The target is a carbohydrate kinase PfkB domain-containing protein from Hymenobacter, or possibly one domain of it. The site spans several of its strands, along with neighboring loops and helices. A 68-residue minibinder starts out with a helix against this surface and two strands paired with the target's own.

Target sequence: MLPDGRQPGGAPFNVARHLRQLGQPVQLISRVGDDELGTDLLEQLAAQGLGQELIQRSQTHLTGVVKVTLRHGRTTYKVVEPVAWDYLQHTDELRDTVAGARMLVYGSVAARSLATRETLYRLLQVAPYKVFDVNMRAPHYTRSVVQYLLRQADLVKLNEAELTEIMGWLGQPATPATALPWLAAHFGLQAVCLTRGAAGATLWHGGHLLEQPGFAVAVQDTLGSSDAFLAALLADWPTASPAASLRRACAAAALVATHRGAAPLSETAILDLTG

Starting binder: RELSFEEQKAQRRRELEEFDREYEELKRRLERLRRRGDPRYREVRRESLVLEYEADDFARQGREGQLR

Predicted starting complex, target first:
Amino acid sequence: MLPDGRQPGGAPFNVARHLRQLGQPVQLISRVGDDELGTDLLEQLAAQGLGQELIQRSQTHLTGVVKVTLRHGRTTYKVVEPVAWDYLQHTDELRDTVAGARMLVYGSVAARSLATRETLYRLLQVAPYKVFDVNMRAPHYTRSVVQYLLRQADLVKLNEAELTEIMGWLGQPATPATALPWLAAHFGLQAVCLTRGAAGATLWHGGHLLEQPGFAVAVQDTLGSSDAFLAALLADWPTASPAASLRRACAAAALVATHRGAAPLSETAILDLTG
Amino acid sequence: RELSFEEQKAQRRRELEEFDREYEELKRRLERLRRRGDPRYREVRRESLVLEYEADDFARQGREGQLR
């Protein structure tokens, strides 16, 4: 059976699914259409043990889709707009729920539209801890919006291409050893996590740079590896042992990369890989 | 002229049907290549076609305090 075809997805959904698999309480905040795919997504949330209490239904916009094609080693993405989650409505219930949460995790793509961006900005004012998964997807970001989202964050996770682009905007070198502490000072961040694919990850936290080499695995598919990384990093965050958390996050990403399609995570599998 | 929500849903259904046809064609092509022992099988097997439907937004909760 092929793992491809119609699938529920998106970075937010995948991170939530993995957090749930790691035993963490999590709620997805989104808006879907009152349509076939929206109903299917709600069913998939239930199948994953995820609540749908913070999922809004739209009678004016369809459920979001991304078309992904891999041909001749080339991956292409088509992100449709506008869609239902571009119009997430602020509510007192949403605000109160976010205010009582341990953390709010957000990305740059959600801020592409004015409506959802305004809702997000209001939630960032009440969230006790703010995790920015940079996740830049052209043309769905601007320099000004990304810099504002960086300034709101407590923890930032980004990859090498994103670091290079952001540091270029700021006229600064992108060498990780200088760039990560510089970003932390410039934007007021408590932690900055740089993912480096197969090479592993670098974490700046508490005045220290921590390195974790990647795990050697038989790679099948790297789609979704960064979402697994973030879920495993956050599962025990904030932490007294950032080096251990970074190692588990790298292990989770490697484990997901050994599977094609929606791979499950487990604490046992992560422990086996980390030794 | 703007499409009504019901017209948008009808257009989406046609797009989904087209995607399903493309996906089935890829599966059939893979099976034919496999049966023939065609060397292209390995390259085409690495191809994928995904339609990902999303609740992509912000604001995931990751700890206690998210429960009702």

None of these binders has been made or assayed, so every structure and outcome is a computed prediction. Each mutant carries one replacement in the binder and is compared with the baseline, the best design so far.

What does p.Asp57Ser do in a binder loop, where the aspartate rests against target Ser30?

Result: The mutant ties with the baseline in silico and is set aside. Serine only grazes target Pro12, Ile29 and Ala110, suggesting that the aspartate's charge and packing contribute little.

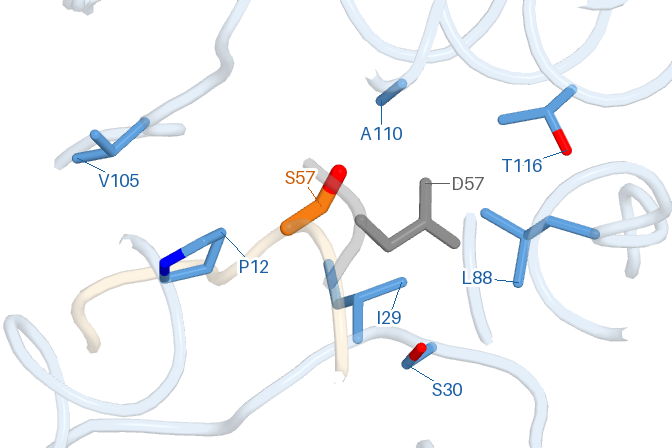
Position 57 in p.Asp57Ser, with the old side chain gray, the new one orange and target residues, including Pro12, Ile29, Ser30 and Ala110, blue. In every panel, a dashed line is a polar contact in that particular model; only those that persist from model to model count as bonds in the text.

How does p.Glu47Ala fare? This loop glutamate forms a salt bridge with target Arg71 and a backbone hydrogen bond to target Arg260.

Result: Predicted performance holds level, and the baseline stays. Alanine gives up both interactions, while binder residues 56, 57 and 60 gain contacts. The salt bridge may be worth little, or those gains may offset it.

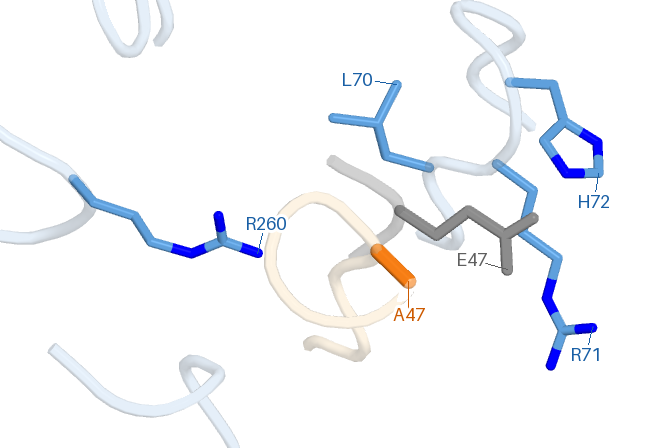
The p.Glu47Ala replacement beside target Leu70, Arg71 and Arg260.

What happens with p.Arg63Met, at a loop arginine lying against target Arg102?

Result: In silico, the two designs are about even, so arginine remains. Methionine merely brushes target Pro25, Gly100 and Arg102. Separating like charges might help, but packing is lost as well.

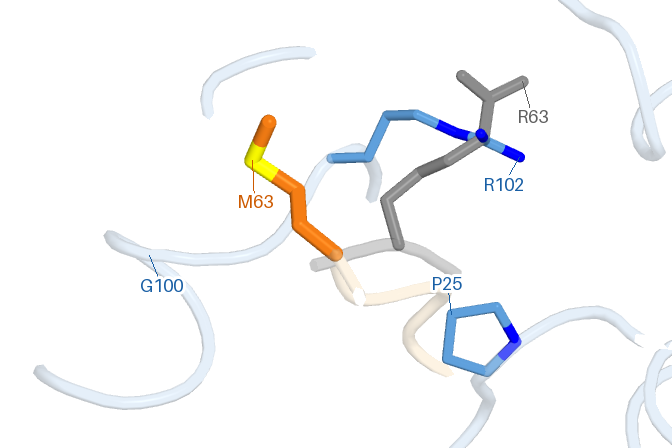
The p.Arg63Met replacement near target Pro25, Gly100 and Arg102, with the old binder overlaid on the new pose.

What about p.Glu64Leu, at a loop glutamate that just skims target Pro25?

Result: This mutant neither outperforms nor underperforms in silico, and is not kept. Leucine finds no lasting partner on the target, so its hydrophobic surface probably goes unused.

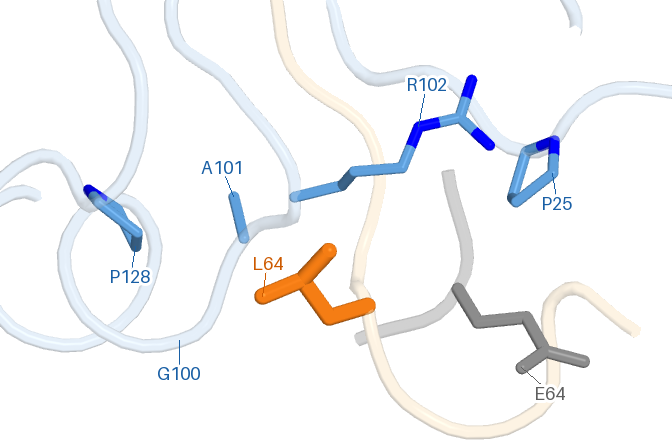
The p.Glu64Leu replacement with target Pro25, Arg102 and Pro128.

How does the first helix respond to p.Leu16Trp? The leucine sits against target Arg6 and Leu37.

Result: The mutant underperforms in silico, and leucine stays. Tryptophan retains both partners and reaches target Glu36, but binder Tyr53 loses its packing on target Arg6. The bulky ring may disturb the spot where the binder's helix and strand meet the target.

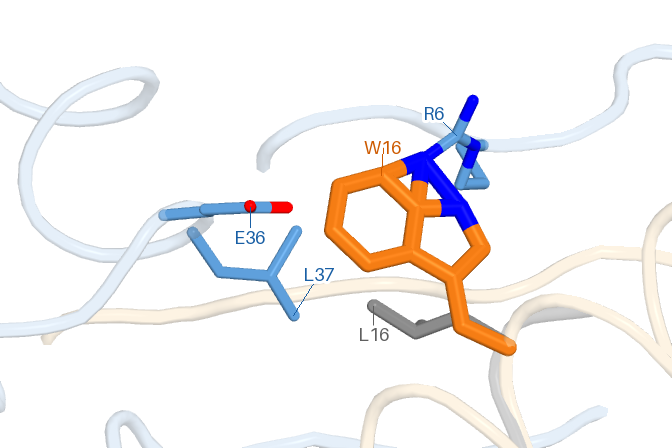
The p.Leu16Trp replacement among target Arg6, Glu36 and Leu37.

What comes of p.Gly62Leu, at a loop glycine in faint contact with target Pro25?

Result: The prediction is essentially unchanged, leaving the baseline in place. Leucine does pack against the proline, but the benefit may be small or canceled by the loss of glycine's backbone freedom.

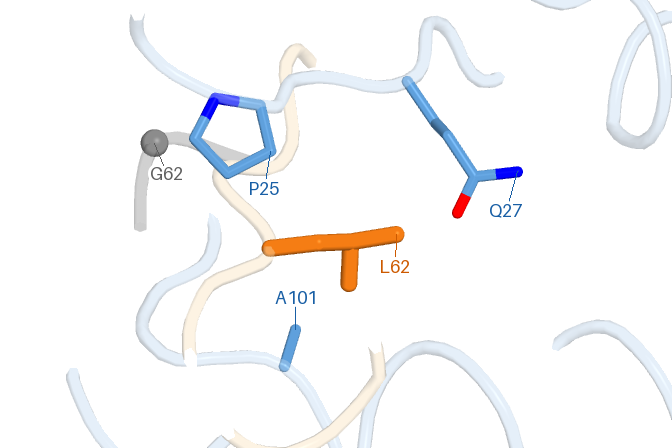
The p.Gly62Leu replacement near target Pro25, Gln27 and Ala101, with the old binder overlaid on the new pose.

What is the effect of p.Phe58Tyr in the second strand? The phenylalanine nestles among target Ile29, Leu88, Tyr106, Ala110, Thr116, Leu120 and Leu123.

Result: Tyrosine underperforms phenylalanine in silico and is dropped. Its hydroxyl hydrogen-bonds to the target backbone at Thr116 and Leu120, but packing against Ala110 and Leu123 disappears. In such a hydrophobic pocket, those bonds probably fail to repay the cost of burying a polar group and reseating the ring.

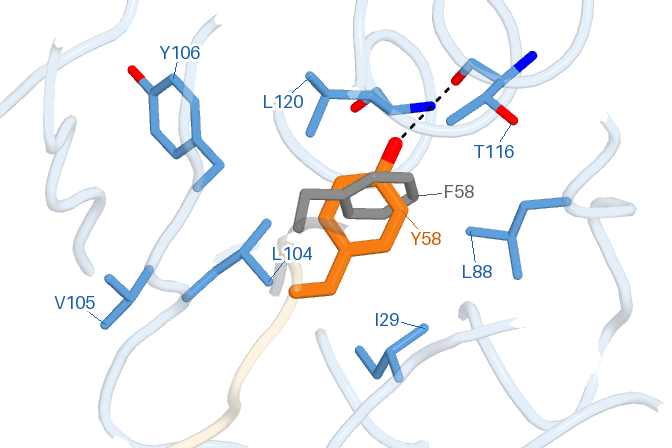
The p.Phe58Tyr replacement surrounded by target Ile29, Leu88, Tyr106, Thr116 and Leu120.

How does the first strand take p.Glu52Tyr? The glutamate touches target Gly9, and its backbone pairs with target Val66.

Result: The mutant outperforms the baseline in silico and takes its place. The backbone pairing survives, and the ring now lies against target Gln7 and Val68. Elsewhere, new contacts include binder Tyr53 with target Gln44 and a salt bridge from binder Glu22 to target Arg71. Tyrosine suits strands, and likely covers the adjacent target side chains better than glutamate can.

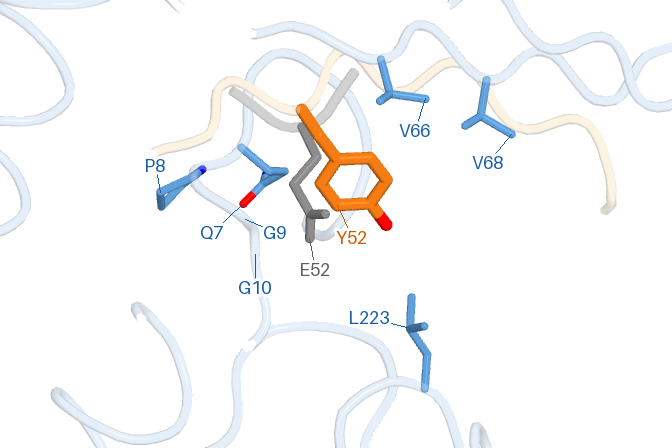
The p.Glu52Tyr replacement with target Gln7, Gly9, Val66 and Val68.

What follows from p.Arg60Val in the second strand? The arginine hydrogen-bonds to target Gln27, pairs with its backbone, and leans on target Ile29, Thr97 and Ala101.

Result: Valine outperforms arginine in silico and is carried forward with Tyr52. It preserves the backbone pairing and packs against target Gln27, Ile29 and Val98. Binder Phe58 gains target Leu104, although the Glu22 bridge to target Arg71 goes. A compact, branched side chain probably fits this partly hydrophobic patch better than a long, charged one, and it favors strand geometry too.

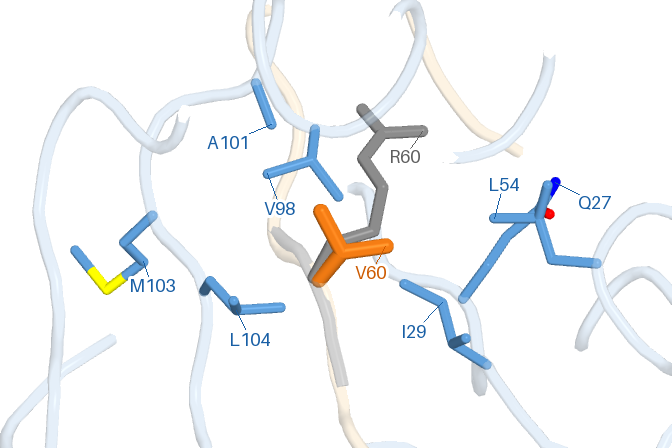
The p.Arg60Val replacement alongside target Gln27, Ile29, Val98 and Ala101.

What does p.Val50Ile change? This first-strand valine contacts target Gln7 and pairs backbones with target Val68.

Result: The mutant matches the baseline in silico, so valine is retained. Isoleucine keeps these interactions and also reaches target Asp4. An extra methylene next to a charged residue presumably buys little.

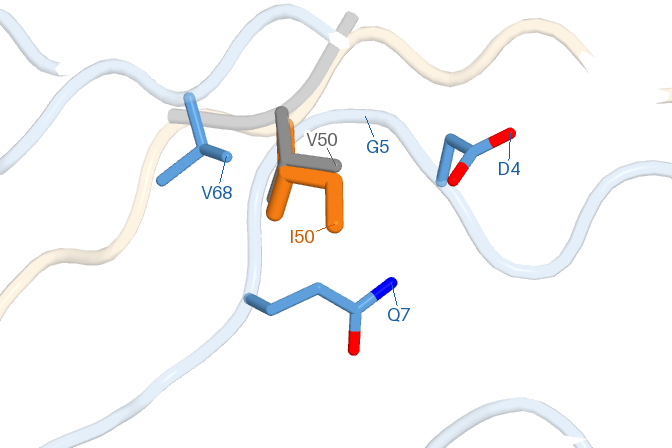
The p.Val50Ile replacement near target Asp4, Gln7 and Val68.

How does p.Phe5Tyr play out in the first helix, where the ring rests on target Asp34, Gln59, Thr60, His61 and Leu62?

Result: No clear difference emerges in silico, and the baseline stands. Tyrosine keeps most of the packing and hydrogen-bonds to the target backbone at Asp34, Ser58 and His61. These fairly polar surroundings seem to accommodate a hydroxyl, unlike the pocket around binder Phe58, though the bonds may simply replace ones made with water.

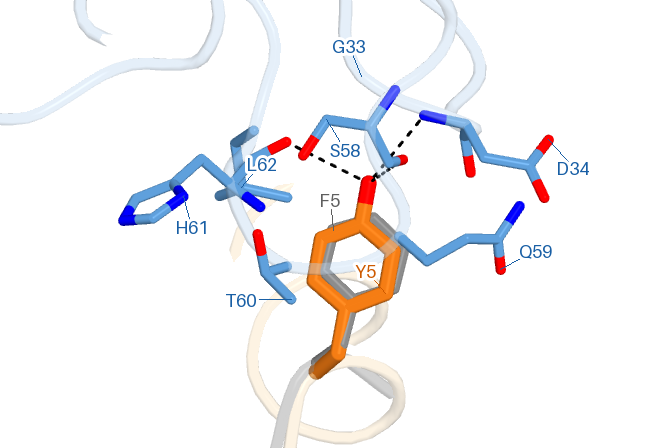
The p.Phe5Tyr replacement against target Asp34, Ser58, His61 and Leu62.

What happens with p.Asp56Tyr? The loop aspartate touches target Trp85, and its backbone hydrogen-bonds to target Ser30.

Result: In silico it is a draw, and aspartate stays. Tyrosine holds both contacts, adds packing on target Gly10, Ala11, Pro12 and Val109, and hydrogen-bonds to target Asn135. The contacts do not explain why this brings no gain.

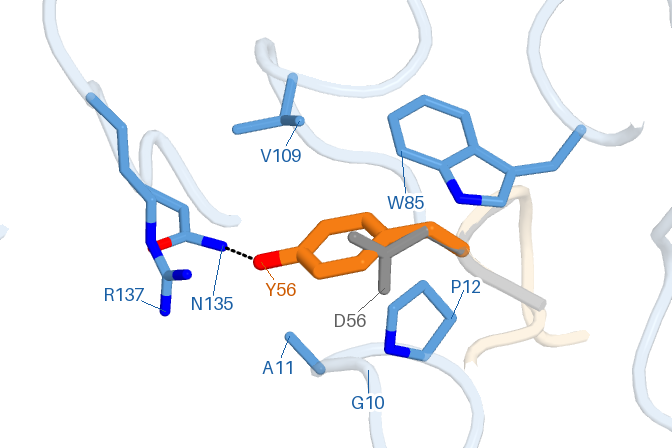
The p.Asp56Tyr replacement among target Gly10, Ala11, Pro12, Trp85, Val109 and Asn135.

What does p.Phe19Trp do in the first helix, where phenylalanine lies against target Gly5, Arg6 and Lys67?

Result: The mutant underperforms by a wide margin in silico and is discarded. Tryptophan still meets target Gly5 and Arg6 but loses Lys67. Contacts also shift along the first strand, with binder Tyr53 leaving target Gln44 and binder Glu54 no longer packing on target Gly9. The larger ring may unsettle that strand, though these shifts hardly account for so large a drop.

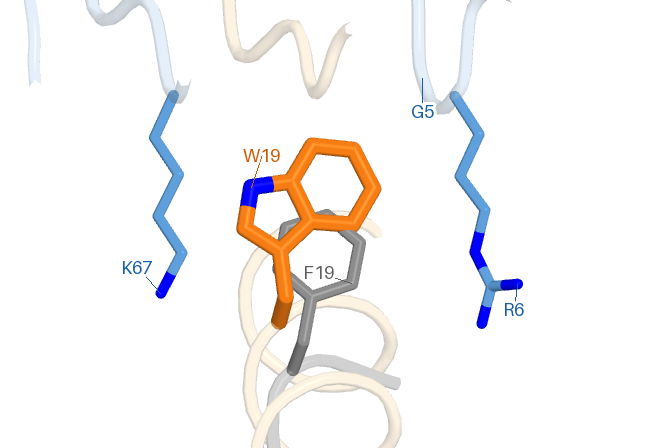
The p.Phe19Trp replacement beside target Gly5, Arg6 and Lys67.

How does p.Gln61Leu fare in the second strand? The glutamine hydrogen-bonds to target Gln24, packs on target Met103, and pairs backbones with target Arg102 and Met103.

Result: Leucine performs on a par with glutamine in silico and is not adopted. The backbone pairing persists, while the Gln24 bond gives way to packing on target Leu19, Val26 and Arg102. The polar and hydrophobic options appear to be a roughly even trade.

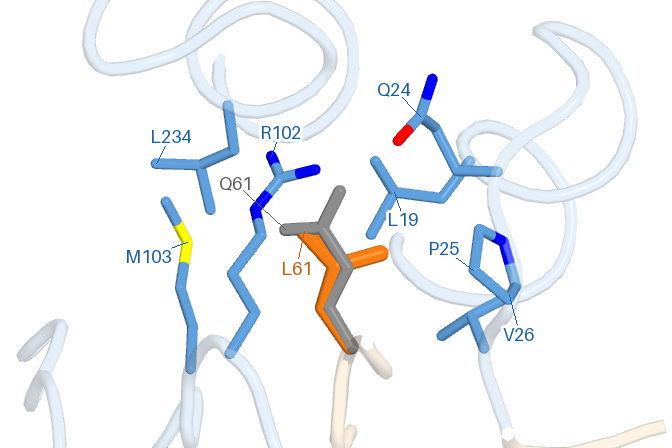
The p.Gln61Leu replacement with target Leu19, Gln24, Val26, Arg102 and Met103.

The best design overall is p.Glu52Tyr + p.Arg60Val. It far outperforms the starting binder in silico, and its interface is predicted with confidence.

Final binder: RELSFEEQKAQRRRELEEFDREYEELKRRLERLRRRGDPRYREVRRESLVLYYEADDFAVQGREGQLR

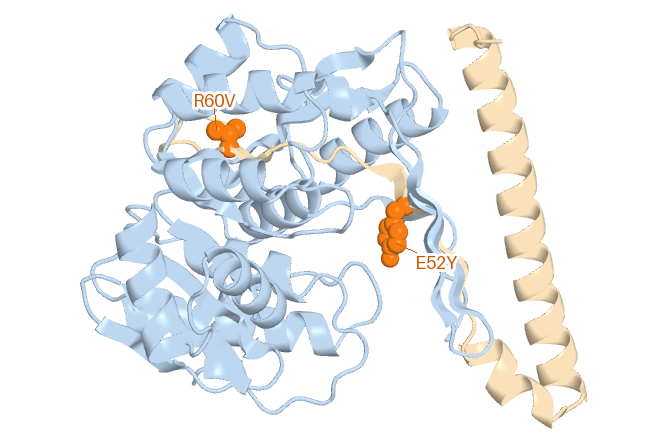
The whole final complex, with the target pale blue, the binder pale orange and the side chains that differ from the start shown as orange spheres.

For this target, the predictions favor a binder whose strands, around positions 48–54 and 58–61, pair with the target's backbone and present well-fitted, uncharged side chains at key spots. Binder position 52 does better with an aromatic ring over target Gln7 and Val68, and position 60 with a compact hydrophobe against target Ile29 and Val98. Phe58 fills the hydrophobic pocket and is best left without a hydroxyl. Binder Tyr53 also packs broadly, and Arg12 and Asp20 supply polar contacts, though none of these three was varied.

In the helix, the predictions favor Leu16 and Phe19 near target Arg6 and argue against tryptophan at either, especially position 19. Binder positions 5, 50 and 61 and the loop sites tested accept the alternatives tried, but extra contacts there bring no predicted advantage.